# Substitutions in an antibody against an Acidovorax HPF/RaiA protein

A phenylalanine set among arginines marks this site on an HPF/RaiA family ribosome-associated protein from an unclassified Acidovorax. The binder is an antibody Fv. Nothing here comes from experiment: all structures and outcomes are computed predictions.

Target: MQIFFQSRHPEATAMRDTVDRRVRFVLRRLSAQVPRADIQLADVNGPRGGVDKRCRIELRTDGAGPVVVSSVARDWLTALDEALARAARHVLRVWRRANAARRPSRRLPETGP

Starting design: VH: EVQLVQSGAEVKKPGASVKVSCKASGYTFTNDDMHWVRQAPGQGLEWIGYIIAGSGTITYRRKFQGRVTMTADTSTSTVYMELSSLRSEDTAVYYCARGDEESLFGTGMDYWGQGTLVTVSS VL: DVQVTQSPSSLSASVGDRVTITCRSSQSVERIYSKNLLSWYLHKPGKAPQLLIYEASTRLSGVPDRFSGSGSGTDFTLTISSLQPEDFATYYCQQGRNGQWTFGQGTKVEIK

Predicted complex (target, then binder):
Amino acid sequence: MQIFFQSRHPEATAMRDTVDRRVRFVLRRLSAQVPRADIQLADVNGPRGGVDKRCRIELRTDGAGPVVVSSVARDWLTALDEALARAARHVLRVWRRANAARRPSRRLPETGP
Amino acid sequence: EVQLVQSGAEVKKPGASVKVSCKASGYTFTNDDMHWVRQAPGQGLEWIGYIIAGSGTITYRRKFQGRVTMTADTSTSTVYMELSSLRSEDTAVYYCARGDEESLFGTGMDYWGQGTLVTVSS
Amino acid sequence: DVQVTQSPSSLSASVGDRVTITCRSSQSVERIYSKNLLSWYLHKPGKAPQLLIYEASTRLSGVPDRFSGSGSGTDFTLTISSLQPEDFATYYCQQGRNGQWTFGQGTKVEIK
Repeated sequence: MQIFFQSRHPEATAMRDTVDRRVRFVLRRLSAQVPRADIQLADVNGPRGGVDKRCRIELRTDGAGPVVVSSVARDWLTALDEALARAARHVLRVWRRANAARRPSRRLPETGP
Repeated sequence: EVQLVQSGAEVKKPGASVKVSCKASGYTFTNDDMHWVRQAPGQGLEWIGYIIAGSGTITYRRKFQGRVTMTADTSTSTVYMELSSLRSEDTAVYYCARGDEESLFGTGMDYWGQGTLVTVSS
Repeated sequence: DVQVTQSPSSLSASVGDRVTITCRSSQSVERIYSKNLLSWYLHKPGKAPQLLIYEASTRLSGVPDRFSGSGSGTDFTLTISSLQPEDFATYYCQQGRNGQWTFGQGTKVEIK
């Protein structure tokens, strides 16, 4: 899996290695179905503060089209982890539909929004 | 039905190596973590590392780096853990364990092998 | 490495008792989607460990509801609301921060 990380924010740019490790860890069981991940971190509210860190993730999947998600949170890692959780859940749903006739699979565990 | 069946007990001398096998059945073994965990006599559980057979991803506990090698044979649905430079404190029951499939990001281990006793004695 | 410490190391109890075991991590456990990635196991001599609780508070399918987990960050609790004969065992907590799994030292629950 190739990981491409982009940010114009100096604090987020300094997190490149952390982003790489988190993405590889969270997606470790899906890496065979996800050859490419594009990660973007941005501050969307600027000096106002609050819930203002956005993570956008685009996953390239084998034969199922792209998965694109976005999450906003108060800090960079929370925004990243929530976006990764949504992206991974979507890939599993798409992958299970594509493979439903080929083998049985376990039920995906329920996760919050 | 998920099953993890391990190789039999072994007796080794200090400085030798041991290779324990774990054969998986009843699920798609290639996409899930396969962990190795040991328990020395009178001690708790100790994590050694994991392998994901399909991607070749391997993570060792730092304590064991340089002494442990994990491999997989996808054609036989078998993973292996080799521990080298054995010492008496490596005497333990060694378990393989599958990563929890109910959790998308799981760090739990839901199915375990029966255990393999490795005895290191002079 | 993240250190994980359980309390108590052992306890004696009778069938029907409420049992509480604590787990403290030297660093916050991994958190994704508001879930704390902390697991609890039951282990009997001569048997493989059994997963009871994952994500701090979620029971594995088939685990009786007398087992409950709670906590966040560094402090976690396993509660057995009414101890049964099959519950006499050693219990372990486990975390996987930064891809490094560690277990607590274990809590042995013995029959009085």

Numbering is sequential along each chain, rather than by an antibody scheme. Binder residues carry VH or VL, and all others belong to the target. Each trial is compared with the working design, the best so far.

## Trial 1: VH Asp33Leu + VL Tyr33Asn

Q: VH Asp33 in CDR-H1 forms salt bridges with Arg28 and Arg29, while VL Tyr33 in CDR-L1 lies against Glu82 and Ala85. What happens when they become leucine and asparagine?

A: The variant ranks far worse and is discarded. No reliable complex is predicted. Losing the charge opposite the arginines is a plausible cause, though either substitution could be responsible.

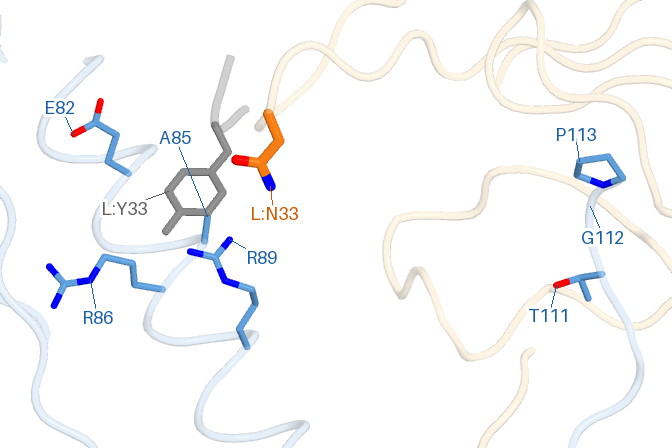
VL Tyr33Asn near Glu82 and Ala85, with the old side chain gray, the new one orange and target residues blue. Throughout, dashed lines are the polar contacts of just the one model drawn; the description keeps to bonds found in a majority of the models.

## Trial 2: VH Asp33Tyr + VH Phe105Trp

Q: Tyrosine replaces the same arginine-pairing aspartate, and tryptophan replaces VH Phe105, which meets Val26 and Ala85 from CDR-H3. How do these larger side chains fare?

A: They rank far worse, so the starting design stays. With no dependable pose, lost charge and added bulk both remain possible explanations.

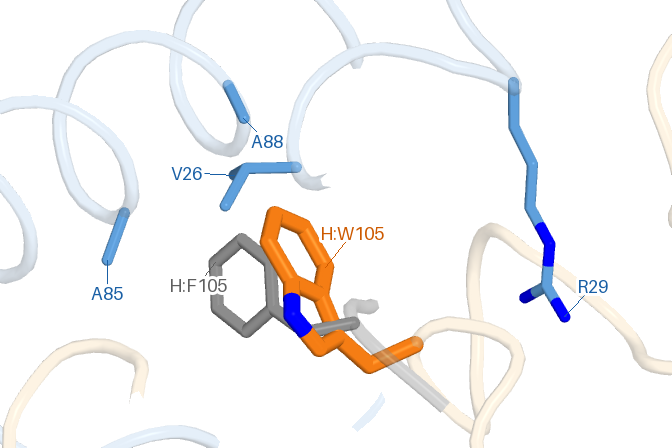
VH Phe105Trp laid onto the earlier pose, near Val26, Arg29 and Ala85.

## Trial 3: VH Thr28Ser + VL Tyr33Leu

Q: VH Thr28 in CDR-H1 has no lasting target contact, whereas VL Tyr33 rests on Glu82 and Ala85. What do serine and leucine do in their places?

A: The pair ranks better and enters the working design. The binder shifts, VL Leu33 lies against Asp81 and Glu82, and VH Asn31 gains a hydrogen bond to Gln33. A smaller nonpolar side chain may settle more easily against the helix, but the substitutions are not tested separately.

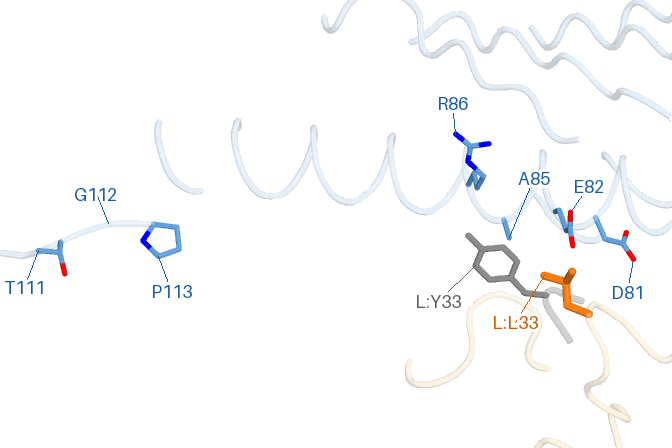
VL Tyr33Leu beside Asp81, Glu82 and Ala85.

## Trial 4: VH Tyr50His + VL Glu30Asp

Q: VH Tyr50 in CDR-H2 leans on Arg28, and VL Glu30 in CDR-L1 forms a salt bridge with Arg22. How do histidine and aspartate compare?

A: They rank worse and are dropped. The salt bridge survives a shift in pose, but the histidine only grazes Arg28. Its smaller ring probably covers the arginine less well.

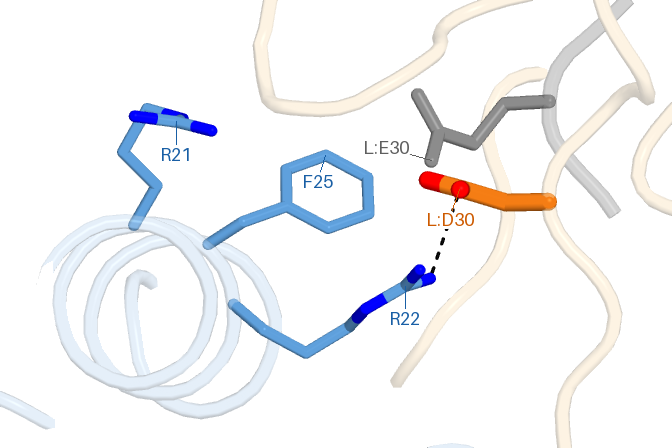
VL Glu30Asp near Arg21, Arg22 and Phe25.

## Trial 5: VH Phe105Leu

Q: In the working design, VH Phe105 sits against Val26. What follows from exchanging it for leucine?

A: This single substitution ranks far better and is carried forward. The pose shifts, and backbone hydrogen bonds now join VH Leu105 to Arg28, VH Leu104 to Arg29, and VL Arg31 to Arg22. VH Asp32 takes over the Arg29 salt bridge from VH Asp33, while the hydrogen bonds from VH Asn31 to Gln33 and VH Ser55 to Ser31 disappear. Leucine is still hydrophobic but less bulky, which likely lets CDR-H3 approach closely enough for backbone bonding.

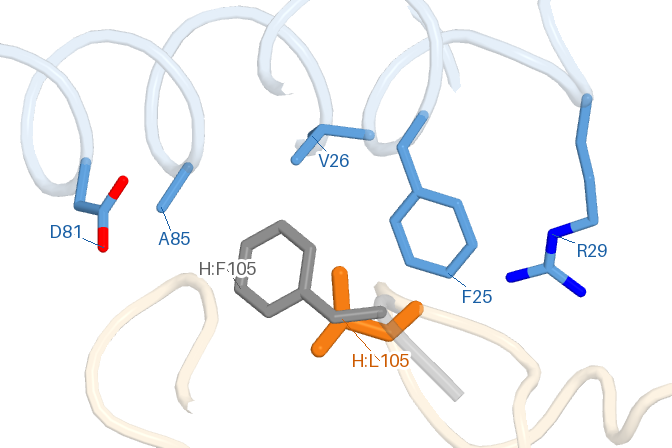
VH Phe105Leu among Phe25, Val26, Arg29 and Ala85.

## Trial 6: VH Leu105Asp + VL Arg31Trp

Q: VH Leu105 and CDR-L1's VL Arg31 make backbone hydrogen bonds to Arg28 and Arg22, respectively. What if they become aspartate and tryptophan?

A: The result ranks far worse and is set aside. Its placement is too uncertain to show contacts. A charge beside nonpolar Val26 could be costly, as could the bulky tryptophan.

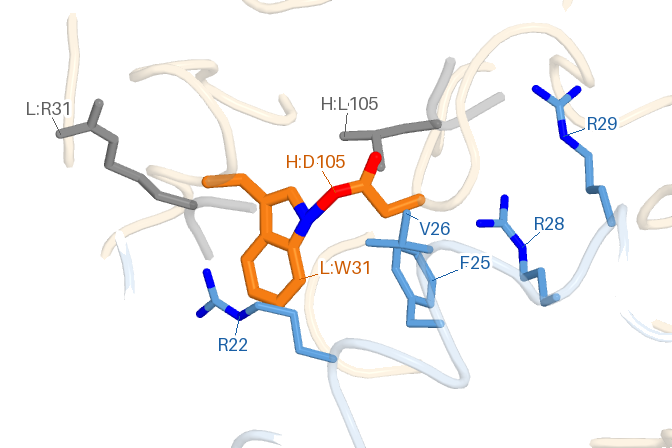
VL Arg31Trp + VH Leu105Asp laid onto the earlier pose, near Arg22, Val26 and Arg28.

## Trial 7: VH Ser103Gln + VL Leu37Phe

Q: VH Ser103 in CDR-H3 has a backbone hydrogen bond to Arg29, and VL Leu37 in CDR-L1 contacts Phe25. What comes of enlarging them to glutamine and phenylalanine?

A: Together they rank far worse, and neither is kept. The glutamine preserves the bond, but VL Phe37 finds no stable contact. As the binder moves, VH Leu104 reaches Leu30 and Leu92, and the Arg29 salt bridge passes from VH Asp32 to VH Asp33. However, VH Leu105 loses its bond to Arg28 and VH Thr107 leaves Phe25, suggesting that the extra volume disturbs a close fit.

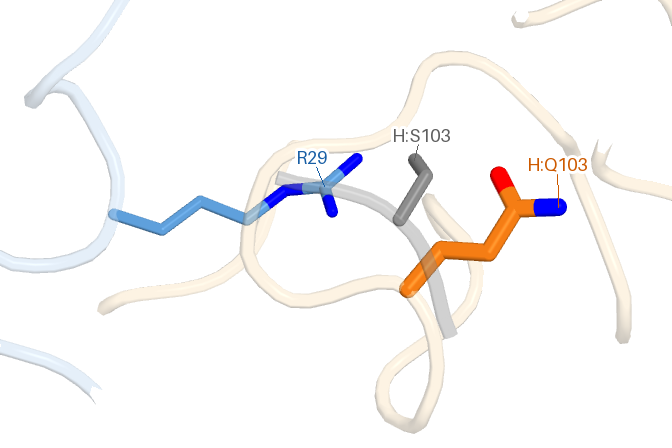
VH Ser103Gln beside Arg29.

## Trial 8: VH Ser103Glu + VH Gly106Glu

Q: These CDR-H3 residues make backbone hydrogen bonds to Arg29 and Arg28, respectively. How does an arginine-rich site receive glutamate at both?

A: The variant ranks far worse, leaving the working design unchanged. In a shifted pose, VH Glu103 pairs with Arg89 and the CDR-H1 salt bridges rearrange. VH Glu106 has no steady partner, and VH Leu104 and VH Leu105 lose their backbone bonds. Charge attraction apparently cannot replace the loop's fit.

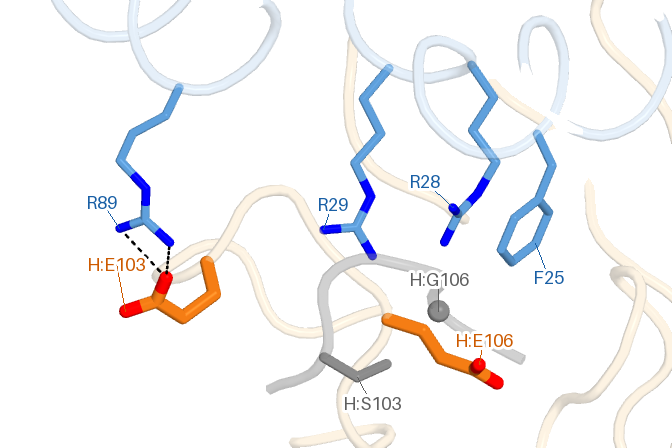
VH Gly106Glu + VH Ser103Glu with Phe25, Arg28, Arg29 and Arg89.

## Trial 9: VL Ser34His

Q: VL Ser34 in CDR-L1 just brushes Asp81. What does histidine change?

A: It ranks about the same, so serine stays. Histidine skims Thr78, Asp81 and Glu82, probably too lightly to matter.

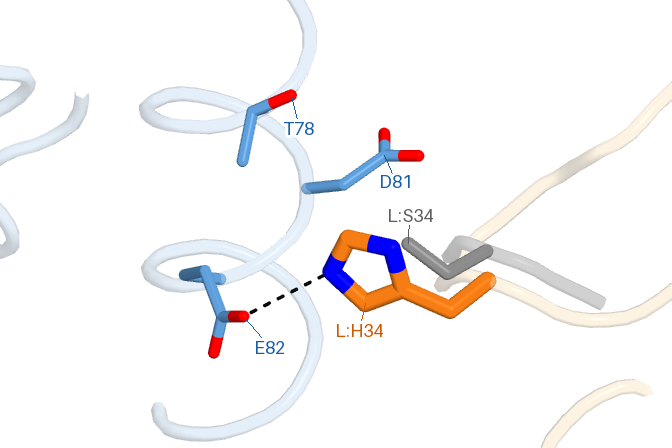
VL Ser34His near Thr78, Asp81 and Glu82.

## Trial 10: VH Ser28Thr + VL Trp101Phe

Q: VH Ser28, with no regular target contact, returns to threonine. VL Trp101, which meets Phe25 from CDR-L3, becomes phenylalanine. Where does this pair rank?

A: It is roughly level with the working design and is not adopted. The threonine gains no contact, and the smaller ring only grazes Phe25, so full contact from this position seems dispensable.

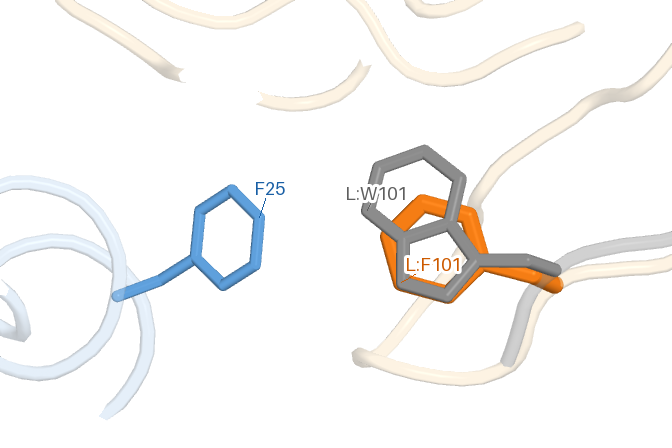
VL Trp101Phe beside Phe25.

## Trial 11: VH Ile52Glu + VH Gly106Thr

Q: VH Ile52 in CDR-H2 lies against Arg28, to which VH Gly106 makes a backbone hydrogen bond. How do glutamate and threonine serve instead?

A: They rank far worse and are rejected. The glutamate touches Arg28 without forming a salt bridge. The threonine keeps the backbone bond, adds a hydrogen bond to Arg28 and presses against Arg29. Elsewhere, VH Asp32 and VH Asp100 lose their links to Arg29, and VH Thr107 leaves Phe25. Both trials that replace this glycine fare badly, hinting that the loop needs its small size or flexibility, though each includes another substitution.

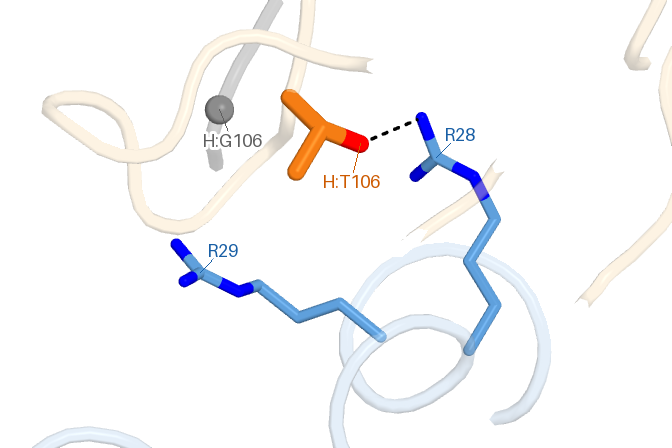
VH Gly106Thr beside Arg28 and Arg29.

## Trial 12: VH Tyr27Asp

Q: VH Tyr27 in CDR-H1 makes no consistent contact with the target. What does aspartate do here?

A: The ranking hardly moves, and tyrosine is retained. The aspartate forms a salt bridge with Arg103, while VH Asp32 loses its bridge to Arg29. These may cancel, or neither may count for much.

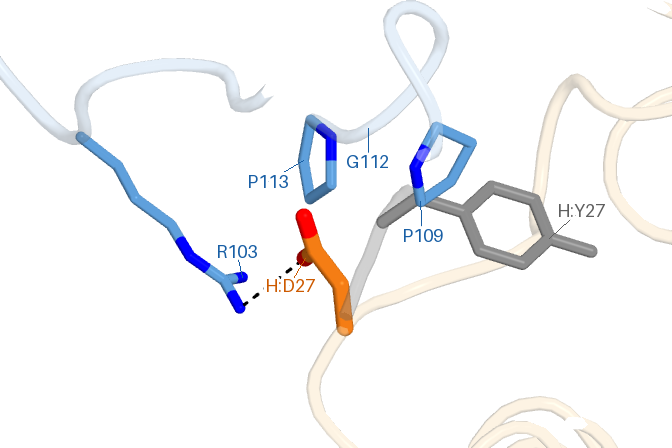
VH Tyr27Asp near Arg103 and Pro109, with the old binder laid onto the new pose.

## Trial 13: VH Tyr27Arg

Q: What if the same unengaged tyrosine becomes positively charged arginine?

A: This too ranks about the same and is passed over. The pose shifts, the arginine brushes Arg103, and the VH Asp32 bridge to Arg29 is again lost. Since opposite charges give similar results, both this position and that bridge seem minor.

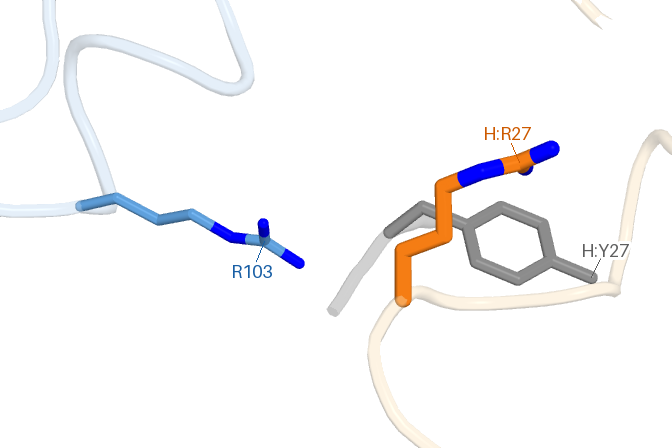
VH Tyr27Arg near Arg103.

## Trial 14: VH Gly26Lys + VH Asp33Leu

Q: In CDR-H1, VH Gly26 has no steady partner and VH Asp33 forms a salt bridge with Arg28. What results when they become lysine and leucine?

A: The design ranks far worse and is abandoned, with no trustworthy pose. Every variant lacking VH Asp33 ends this way, which points to its charge being important, although it is never changed alone.

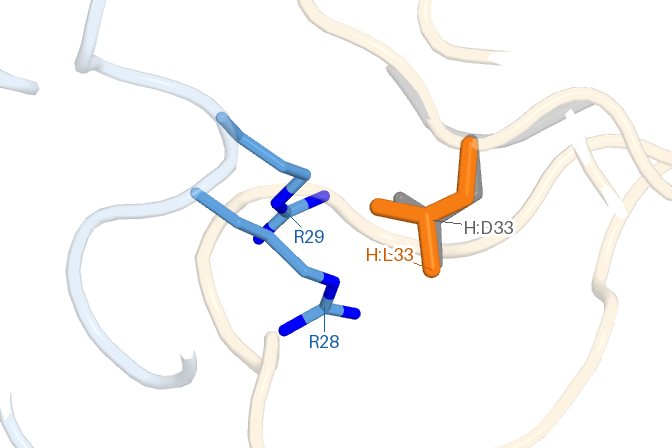
VH Asp33Leu laid onto the earlier pose, beside Arg28 and Arg29.

## Trial 15: VH Asp32Asn + VL Gly96Val

Q: VH Asp32 in CDR-H1 forms a salt bridge with Arg29, while VL Gly96 in CDR-L3 makes no lasting contact. How do asparagine and valine perform?

A: They rank better and join the working design. The asparagine holds Arg29 by a hydrogen bond, the valine meets Phe25, and VH Leu105 gains contact with Val26. The added nonpolar packing plausibly outweighs a dispensable salt bridge, though the credit cannot be divided between the substitutions.

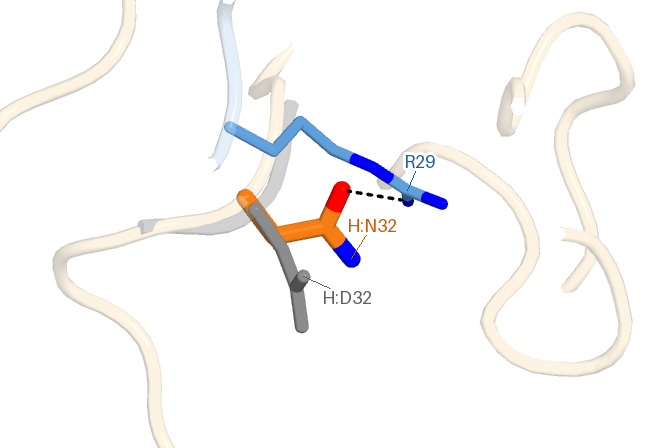
VH Asp32Asn beside Arg29.

## The final design

The best design overall carries VH Thr28Ser + VH Asp32Asn + VH Phe105Leu + VL Tyr33Leu + VL Gly96Val. It ranks far better than the start, and its interface is confidently predicted.

Final design: VH: EVQLVQSGAEVKKPGASVKVSCKASGYSFTNNDMHWVRQAPGQGLEWIGYIIAGSGTITYRRKFQGRVTMTADTSTSTVYMELSSLRSEDTAVYYCARGDEESLLGTGMDYWGQGTLVTVSS VL: DVQVTQSPSSLSASVGDRVTITCRSSQSVERILSKNLLSWYLHKPGKAPQLLIYEASTRLSGVPDRFSGSGSGTDFTLTISSLQPEDFATYYCQQVRNGQWTFGQGTKVEIK

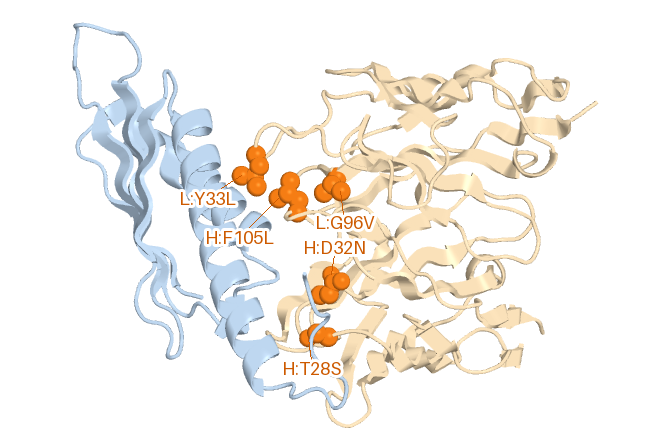
The final complex, with the target pale blue, the binder pale orange and side chains that differ from the start as orange spheres.

## What this target wants from a binder

The predictions favor a close-fitting CDR-H3, with backbone hydrogen bonds from VH Asp100, VH Ser103 and VH Leu104 to Arg29, and from VH Leu105 and VH Gly106 to Arg28. The clearest single preference is leucine over phenylalanine at VH 105. Around Arg28, they favor an acidic side chain at VH 33, with aromatic VH Tyr50 and nonpolar VH Ile52 alongside. A neutral hydrogen-bonding residue suffices at VH 32.

They also favor nonpolar packing around Phe25, supplied by VH Thr107, VL Ile32, VL Val96 and VL Trp101, although phenylalanine is tolerated at the last. VL Leu33 extends that surface to Val26, Asp81 and Ala85.

The changes to avoid, all inferred from paired substitutions, are removing VH Asp33, enlarging VH Ser103 or VH Gly106, and placing tryptophan or aspartate at VH 105. Despite the target's many arginines, added negative charge brings no predicted benefit in these trials, so fit appears to matter more.